A helical minibinder at the surface of MoaD

A phenylalanine on a β-strand, surrounded by other nonpolar side chains, marked the centre of the site examined on bacterial molybdenum cofactor biosynthesis protein MoaD. Nothing was measured at the bench: all structures and effects on binding were computed predictions.

The target sequence was: MIKVKLFATFREGRQKEVIFNYFEGINGRYILDKLDIKEEDIAIYLVNGLDGKIDNPLNDGDTISLFPPVGGG

The 80-residue binder began as: SEKEEEALAERMIRLLKRMLKAYEEEAKVEKDPHEVKALVNFAESVLEFWDETRRPKQALRLIKIFMNAASEYEARKAAQ

Structure prediction before any mutation:
């Protein structure tokens, strides 16, 4: 499972945390498309509390944290 | 060093908490509070992130984003 934590205005109209089923090759870009979040609306993208790359594959059990700009997202 | 970074993050988190309280009070009296409420919402999320992770570098980056937005808000308000 991949856990996605949404912060600040990303929570408007969404749950604070969204769970995705893991599959080989899953990455942040797949997750953003499913959540209808544009890459340009992300201020900080974190994998397990550390800076990540949206196009890098994730590992099973990873936690993603998404922050928008203040007031945005 | 890592220890210095953690100490700085803790000091900046204390500053963030003070600014959050000040902006919460401002939101109560501001005619159009949506911008200041966005600052409050963001600050609350940074505090939640810090409490859960204790990641100093990432917390400091989030605080810098908040500080930049707060500065822009203050400038826009002063120009009105």
């Amino acid at each position: 499972m991949i856990k996605v934590k949404l912060f600040a205005t990303f929570r408007e109209g969404r749950q604070k945390e969204v769970i995705f089923n893991y599959f080989e090759g899953i990455n942040g870009r797949y997750i953003l498309d499913k959540l209808d979040i544009k890459e340009e609306d992300i201020a900080i993208y974190l994998v397990n509390g550390l800076d990540g790359k949206i196009d890098n594959p994730l590992n099973d059990g990873d936690t993603i944290s998404l922050f928008p700009p203040v007031g945005g997202g | 060093s890592e220890k210095e970074e953690e100490a700085l993050a803790e000091r900046m988190i204390r500053l963030l908490k003070r600014m959050l309280k000040a902006y919460e009070e401002e939101a109560k009296v501001e005619k159009d509070p949506h911008e200041v409420k966005a600052l409050v919402n963001f600050a609350e999320s940074v505090l939640e992130f810090w409490d859960e992770t204790r990641r100093p570098k990432q917390a400091l980056r989030l605080i810098k984003i908040f500080m930049n937005a707060a500065s822009e808000y203050e400038a826009r308000k002063a120009a009105q």

The binder's second and third helices covered target Phe67 and its neighbours Phe7, Ile44 and Leu46, reaching loops at Ala8, Gly49 and Val70. Target Lys5, Arg11 and Asp51 provided salt bridges. Each mutant was made from the best design so far, termed the working design, and compared with it.

The first mutant combined Phe42→His in helix 2 with Gln58→Met in helix 3. Phe42 had rested against target Phe67, Pro69 and Val70, and Gln58 against Leu46 and Leu50. Together these replacements greatly weakened predicted binding and were discarded. The mutant could not be placed reliably on the target. A polar imidazole may have suited the nonpolar patch poorly, but neither replacement was examined alone.

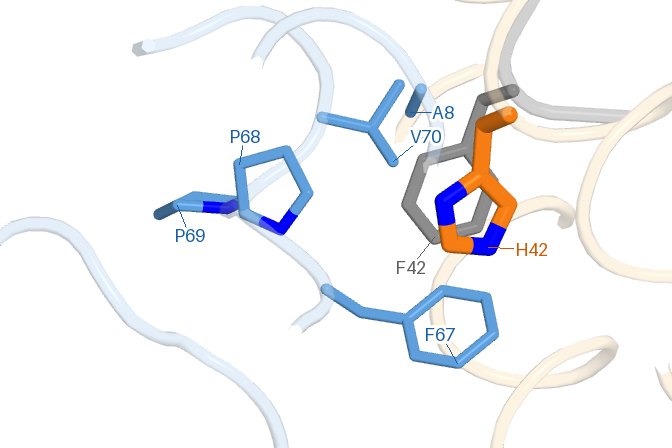
Binder Phe42→His near target Phe67, Pro69 and Val70, with the old side chain in gray, the new in orange and target residues in blue. Throughout, dashed lines are the polar contacts of just the one model drawn; the text counts only contacts that most of the models share.

Asn41→Asp was paired with Glu44→Leu in helix 2, where Asn41 had touched target Ala8 and Glu44 had no regular partner. The computed result was essentially no change in binding, and neither was retained. Asp41 lay near the like charge of target Glu12, without evident net cost, while Leu44 remained unengaged.

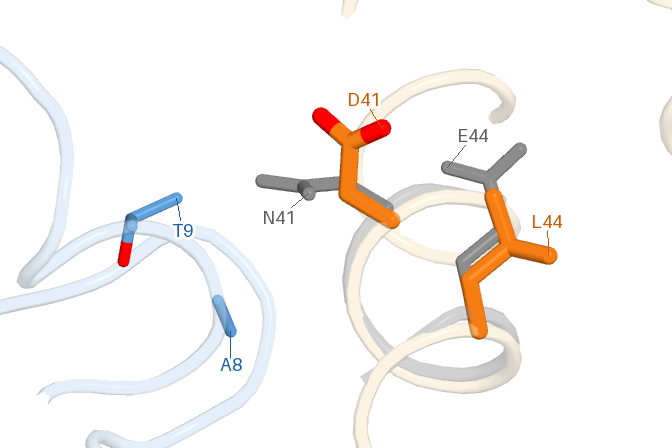
Binder Asn41→Asp and Glu44→Leu, with target Ala8 and Thr9.

Leu62→Gly removed a helix 3 side chain that had contacted target Ile44 and Phe67. The mutant ended up binding much like the working design in the model, and leucine stayed. Gly62 only grazed Ile44, and binder Gln58 lost contact with target Leu50. The contacts did not explain why these losses were tolerated.

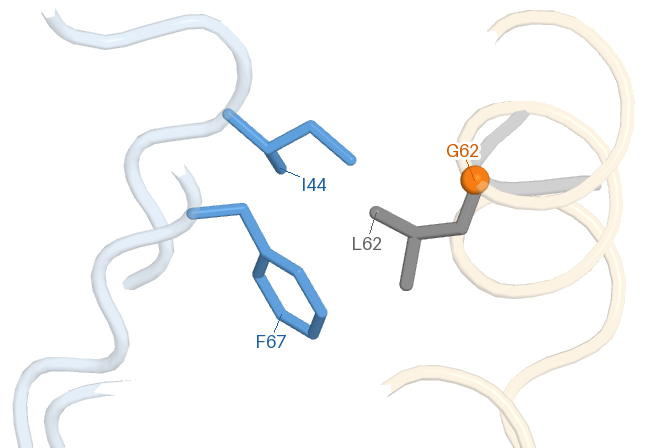
Binder Leu62→Gly beside target Ile44 and Phe67.

Arg61→Lys altered the adjacent residue, which had leaned on target Ile44 and formed a salt bridge with Asp51. Predicted binding improved, and this mutant became the working design. Lys61 kept both interactions. Its smaller cationic group perhaps fitted more easily between the two target residues, although the contacts themselves showed no difference.

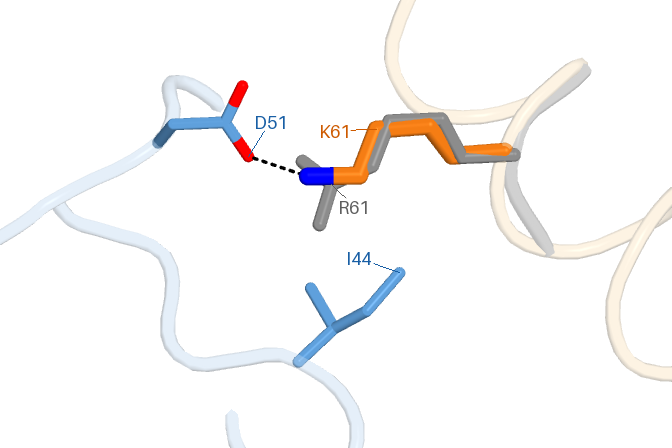
Binder Arg61→Lys with target Ile44 and Asp51.

Ala69→Glu, farther along helix 3, replaced a methyl group that had touched target Val70. Affinity was expected to decrease, so alanine was kept. Glu69 still reached Val70, and the cost probably came from holding a carboxylate beside a nonpolar side chain that could not compensate for lost hydration.

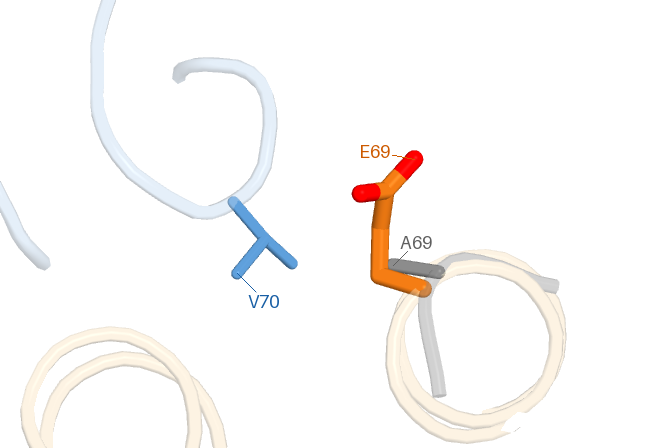
Binder Ala69→Glu next to target Val70.

Leu62→Met put a flexible, unbranched side chain where leucine had met target Ile44 and Phe67. Modelled association was on par with the working design, which was left unchanged. Met62 held both contacts, and binder Ser45 additionally reached Phe67. Methionine's similar size and hydrophobicity made it a plausible substitute, at a position that had tolerated even glycine.

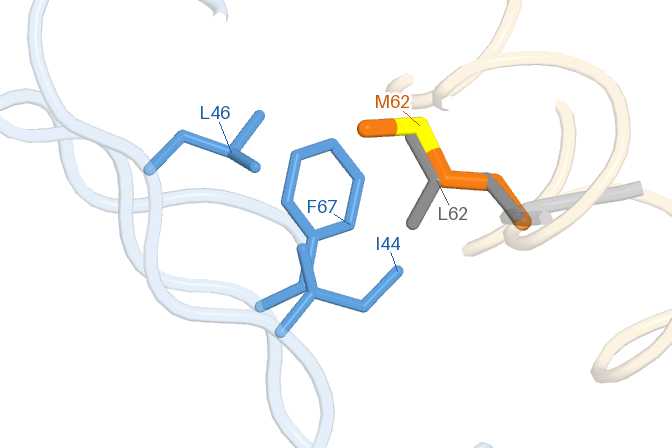
Binder Leu62→Met among target Ile44, Leu46 and Phe67.

Ile65→Leu shifted the branch point of a helix 3 side chain lying against target Ile44. The replacement left predicted binding about as it was and was not adopted. Leu65 still covered Ile44, although binder Phe42 lost contact with target Pro69. Either aliphatic isomer seemed adequate for this nonpolar surface.

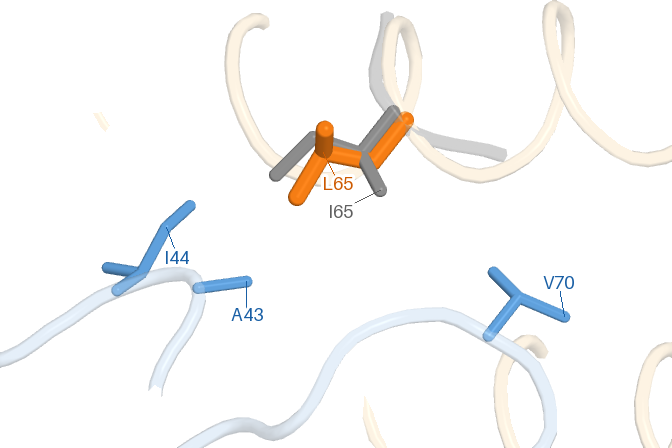
Binder Ile65→Leu with target Ala43, Ile44 and Val70.

Val29→Arg was combined with Asn41→Asp. Val29, in helix 1, had made no lasting contact with the target, whereas Asn41 had touched its Ala8. Taking on both produced no appreciable change in computed binding, and the working design stood. Arg29 found no partner, which probably explained its lack of influence, and Asp41 again approached target Glu12.

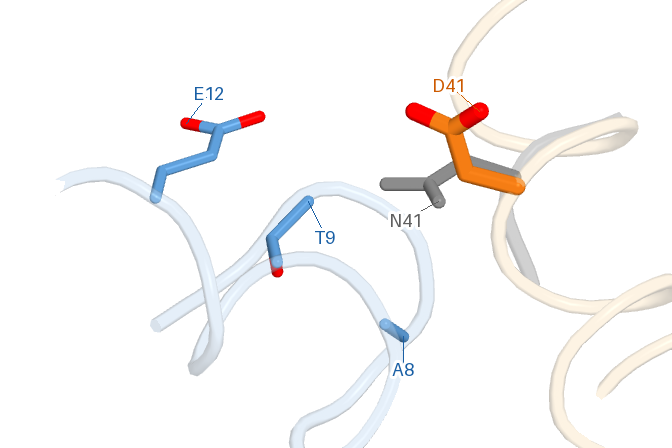
Binder Asn41→Asp near target Ala8, Thr9 and Glu12.

Asn41→Asp was then made alone, exchanging the amide beside target Ala8 for a carboxylate. This mutant was predicted to bind like the working design, and asparagine remained. The proximity to target Glu12 recurred; solvent may have screened the repulsion enough for the interface to absorb it.

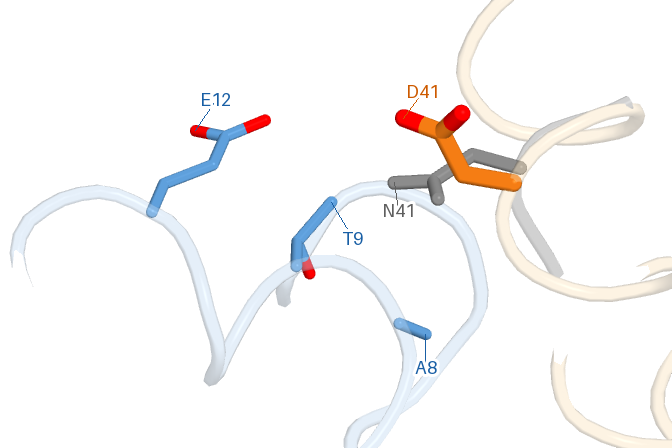
Binder Asn41→Asp, shown with target Ala8, Thr9 and Glu12.

Asn41→Asp and Ala69→Glu together changed the residues that had touched target Ala8 and Val70, respectively. Modelled binding was severely impaired, and the pair was rejected. Asp41 sat close to target Glu12, and Glu69 against Val70. The loss exceeded that from Glu69 alone, suggesting that an otherwise tolerable repulsion became costly once another part of the interface was compromised.

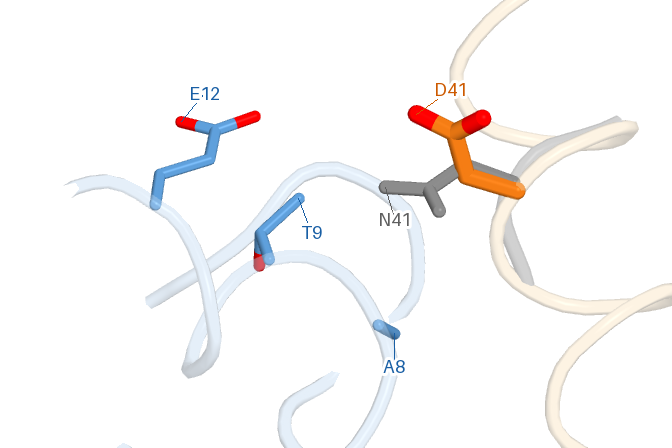
Target Ala8, Thr9 and Glu12 around the binder replacement Asn41→Asp.

Phe49→Leu in helix 2 was made with Arg55→Pro in the following loop. Phe49 had contacted target Leu46, Gly49 and Phe67, while Arg55 had lain along Gly49 and Leu50 and hydrogen-bonded to the Asn48 backbone. Affinity was predicted to fall sharply, and neither was kept. Leu49 retained target Leu46 and Phe67, but Pro55 merely brushed Gly49. Binder Ser45 gained contact with target Phe67, and binder Leu39 parted from Val70. Both reduced bulk in the centre and a lost grip on the target loop could have contributed.

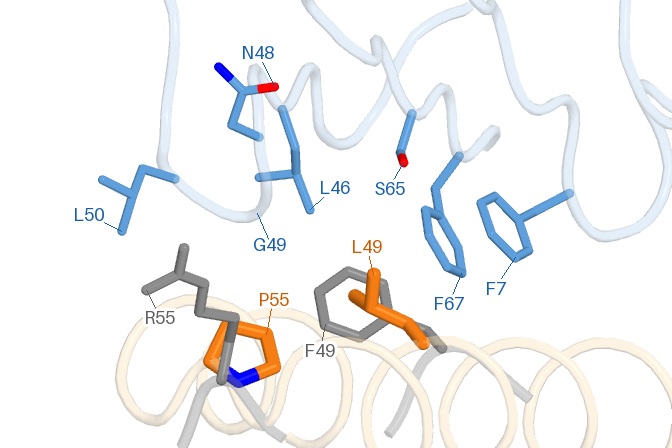
Binder Phe49→Leu and Arg55→Pro with target Leu46, Asn48, Gly49, Leu50 and Phe67.

Glu48→Asp shortened a helix 2 residue that had lain against target Phe7 and formed a salt bridge with Arg11. Association was strongly disfavored in the model, so glutamate stayed. Asp48 preserved the salt bridge but no longer touched Phe7, and binder Phe42 and Gln58 lost target Pro69 and Leu46, respectively. Charge alone appeared insufficient: glutamate's extra methylene probably let it cover the ring while reaching the arginine.

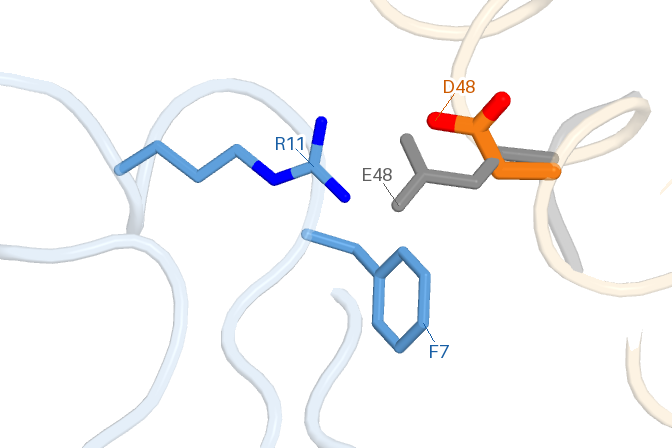
Binder Glu48→Asp beside target Phe7 and Arg11.

Lys61→Tyr placed an aromatic ring where lysine had touched target Ile44 and paired with Asp51. The replacement drastically weakened predicted binding and was dropped. No dependable arrangement of the complex emerged. Since arginine and lysine had both bridged to Asp51, loss of the positive charge was a likely cause, possibly compounded by the ring's bulk.

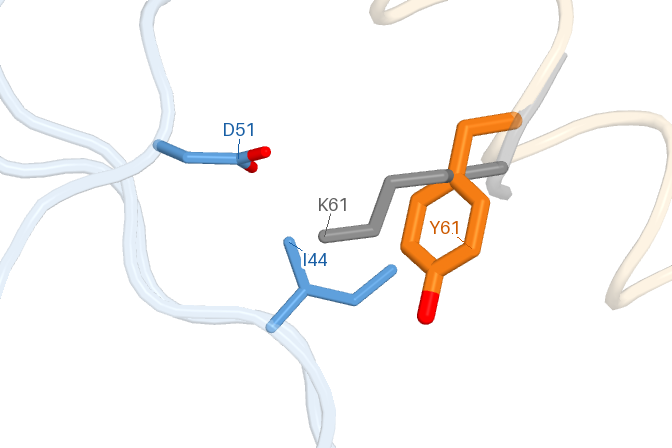
Binder Lys61→Tyr with target Ile44 and Asp51.

Ile65→Gln introduced an amide where isoleucine had covered target Ile44. The computed result was a large loss of binding, and isoleucine was retained. Gln65 still met Ile44, while binder Phe42 lost target Pro69. That contact had also disappeared, harmlessly, with Leu65, so polarity against a hydrophobic surface was the more convincing explanation.

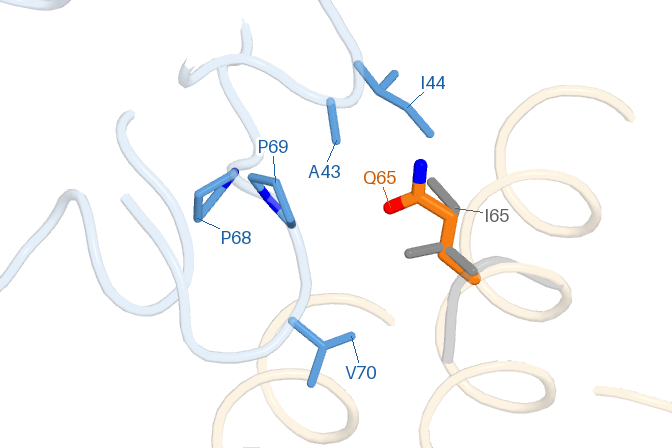
Binder Ile65→Gln near target Ala43, Ile44, Pro69 and Val70.

Phe49→Trp was combined with Ala69→Glu. Phe49 had contacted target Leu46, Gly49 and Phe67, and Ala69 had touched Val70. The mutant ended up a stronger predicted binder and became the working design, carrying both replacements. Trp49 kept the earlier partners and added target Phe7, Glu69 stayed against Val70, and binder Arg55 lost its hydrogen bond to target Asn48. Because Glu69 alone had been unfavorable in the same background, the gain probably came from the larger indole covering more of the central patch.

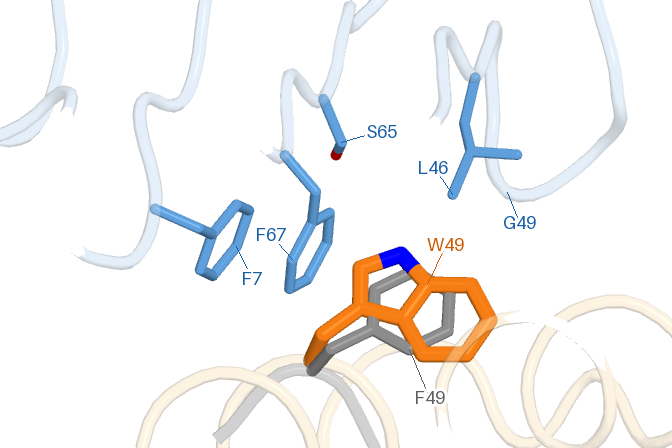
Binder Phe49→Trp among target Phe7, Leu46, Gly49 and Phe67.

Gln58→Asn shortened a residue that touched target Leu46 and Leu50 and, by this stage, hydrogen-bonded to Asp51. Predicted binding was impaired, and glutamine was kept. Asn58 still met both leucines, but its hydrogen bond went to the backbone of target Gly49. The longer side chain may have been needed to reach Asp51.

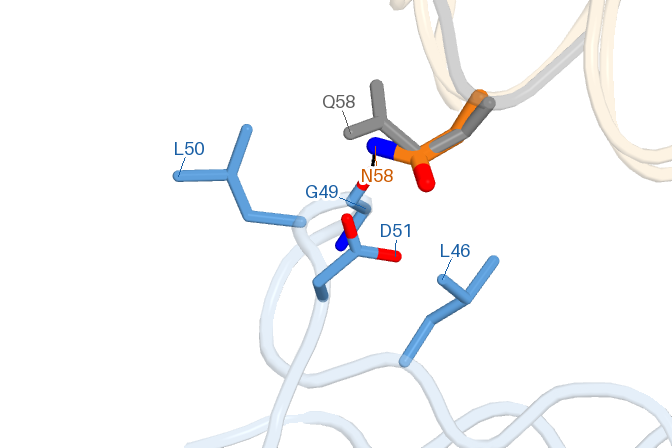
Binder Gln58→Asn with target Leu46, Gly49, Leu50 and Asp51.

Asn68→Asp and Glu69→Ser were introduced together in helix 3, where Asn68 had lacked a consistent partner and Glu69 had touched target Val70. Modelled association was favored over the working design, and both were carried forward. Asp68 remained unengaged, and Ser69 kept the Val70 contact. Removing the charge beside valine would fit the earlier comparison of alanine with glutamate, although the two contributions were not separated.

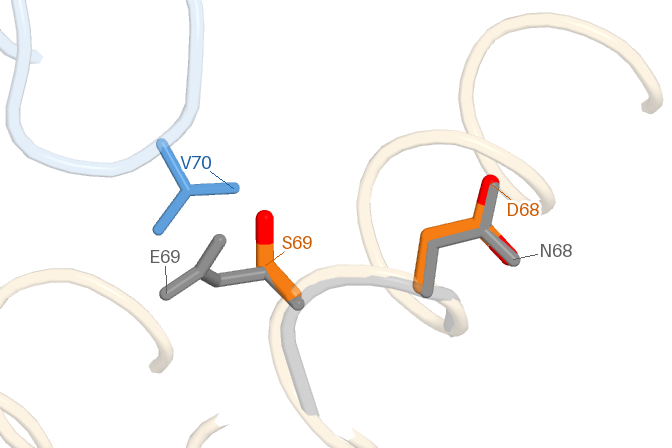
Binder Asn68→Asp and Glu69→Ser, with target Val70.

Leu39→Glu in helix 2 was paired with Leu62→Val. Leu39 had touched target Val70, and Leu62 had met Ile44 and Phe67. Affinity was expected to decrease steeply, and the pair was set aside. Glu39 scarcely reached Val70, Val62 kept both partners, and binder Lys61 settled against target Asp51. The tolerance of position 62 for glycine and methionine cast suspicion on the new charge near Val70, but valine, whose β-branching suits helices poorly, could not be excluded.

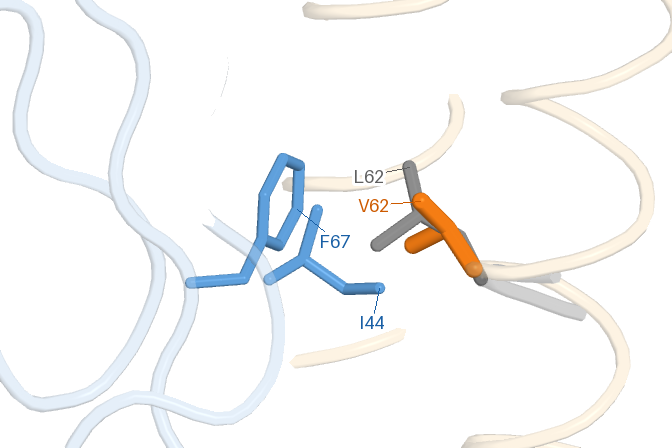
Binder Leu62→Val beside target Ile44 and Phe67.

Arg55→Ser truncated the loop residue that had lain along target Gly49 and Leu50. The replacement weakened computed binding, so arginine remained. Ser55 hydrogen-bonded to the Gly49 backbone, and binder Thr53 and Lys61 made new packing contacts with target Gly49 and Asp51, respectively. These apparently failed to compensate for losing arginine's long aliphatic stem over Leu50.

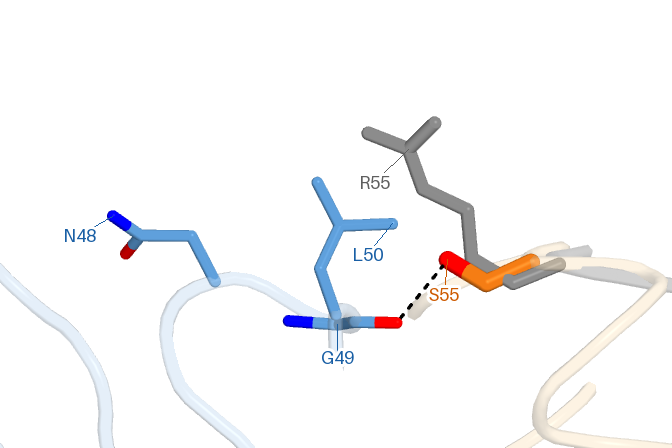
Binder Arg55→Ser near target Asn48, Gly49 and Leu50.

The best design overall carried Phe49→Trp, Arg61→Lys, Asn68→Asp and Ala69→Ser, and was predicted to bind far better than the starting design, through a confidently modelled interface. Its sequence was: SEKEEEALAERMIRLLKRMLKAYEEEAKVEKDPHEVKALVNFAESVLEWWDETRRPKQALKLIKIFMDSASEYEARKAAQ

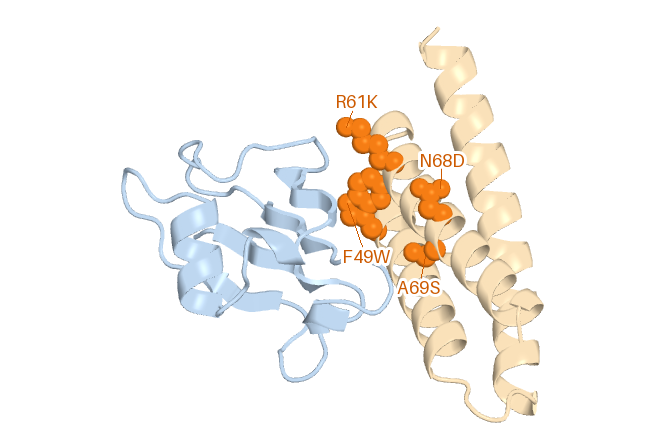
The final complex, with the target in pale blue, the binder in pale orange and side chains differing from the start as orange spheres.

Taken together, the predictions favored broad nonpolar coverage of target Phe7, Ile44, Leu46 and Phe67. Binder position 49 did best with tryptophan, and position 65 accepted isoleucine or leucine, whereas position 62 was permissive despite its central location. Phe42 and Leu39 covered the target loop around Val70, although they were replaced only in double mutants and their individual importance remained an inference.

Around this centre, the predictions favored polar side chains of suitable reach: Glu48 spanning target Phe7 and Arg11, Gln58 and Lys61 engaging target Asp51, and Arg55 lying over target Leu50. Binder Ser45 and Glu52, which met the target's Ala8 backbone and Lys5, were never varied. A small, uncharged residue appeared to suit position 69. The changes to avoid, on this computed evidence, were shorter side chains at 48, 55 and 58, a neutral aromatic at 61, a polar residue at 65, and acidic side chains against target Val70.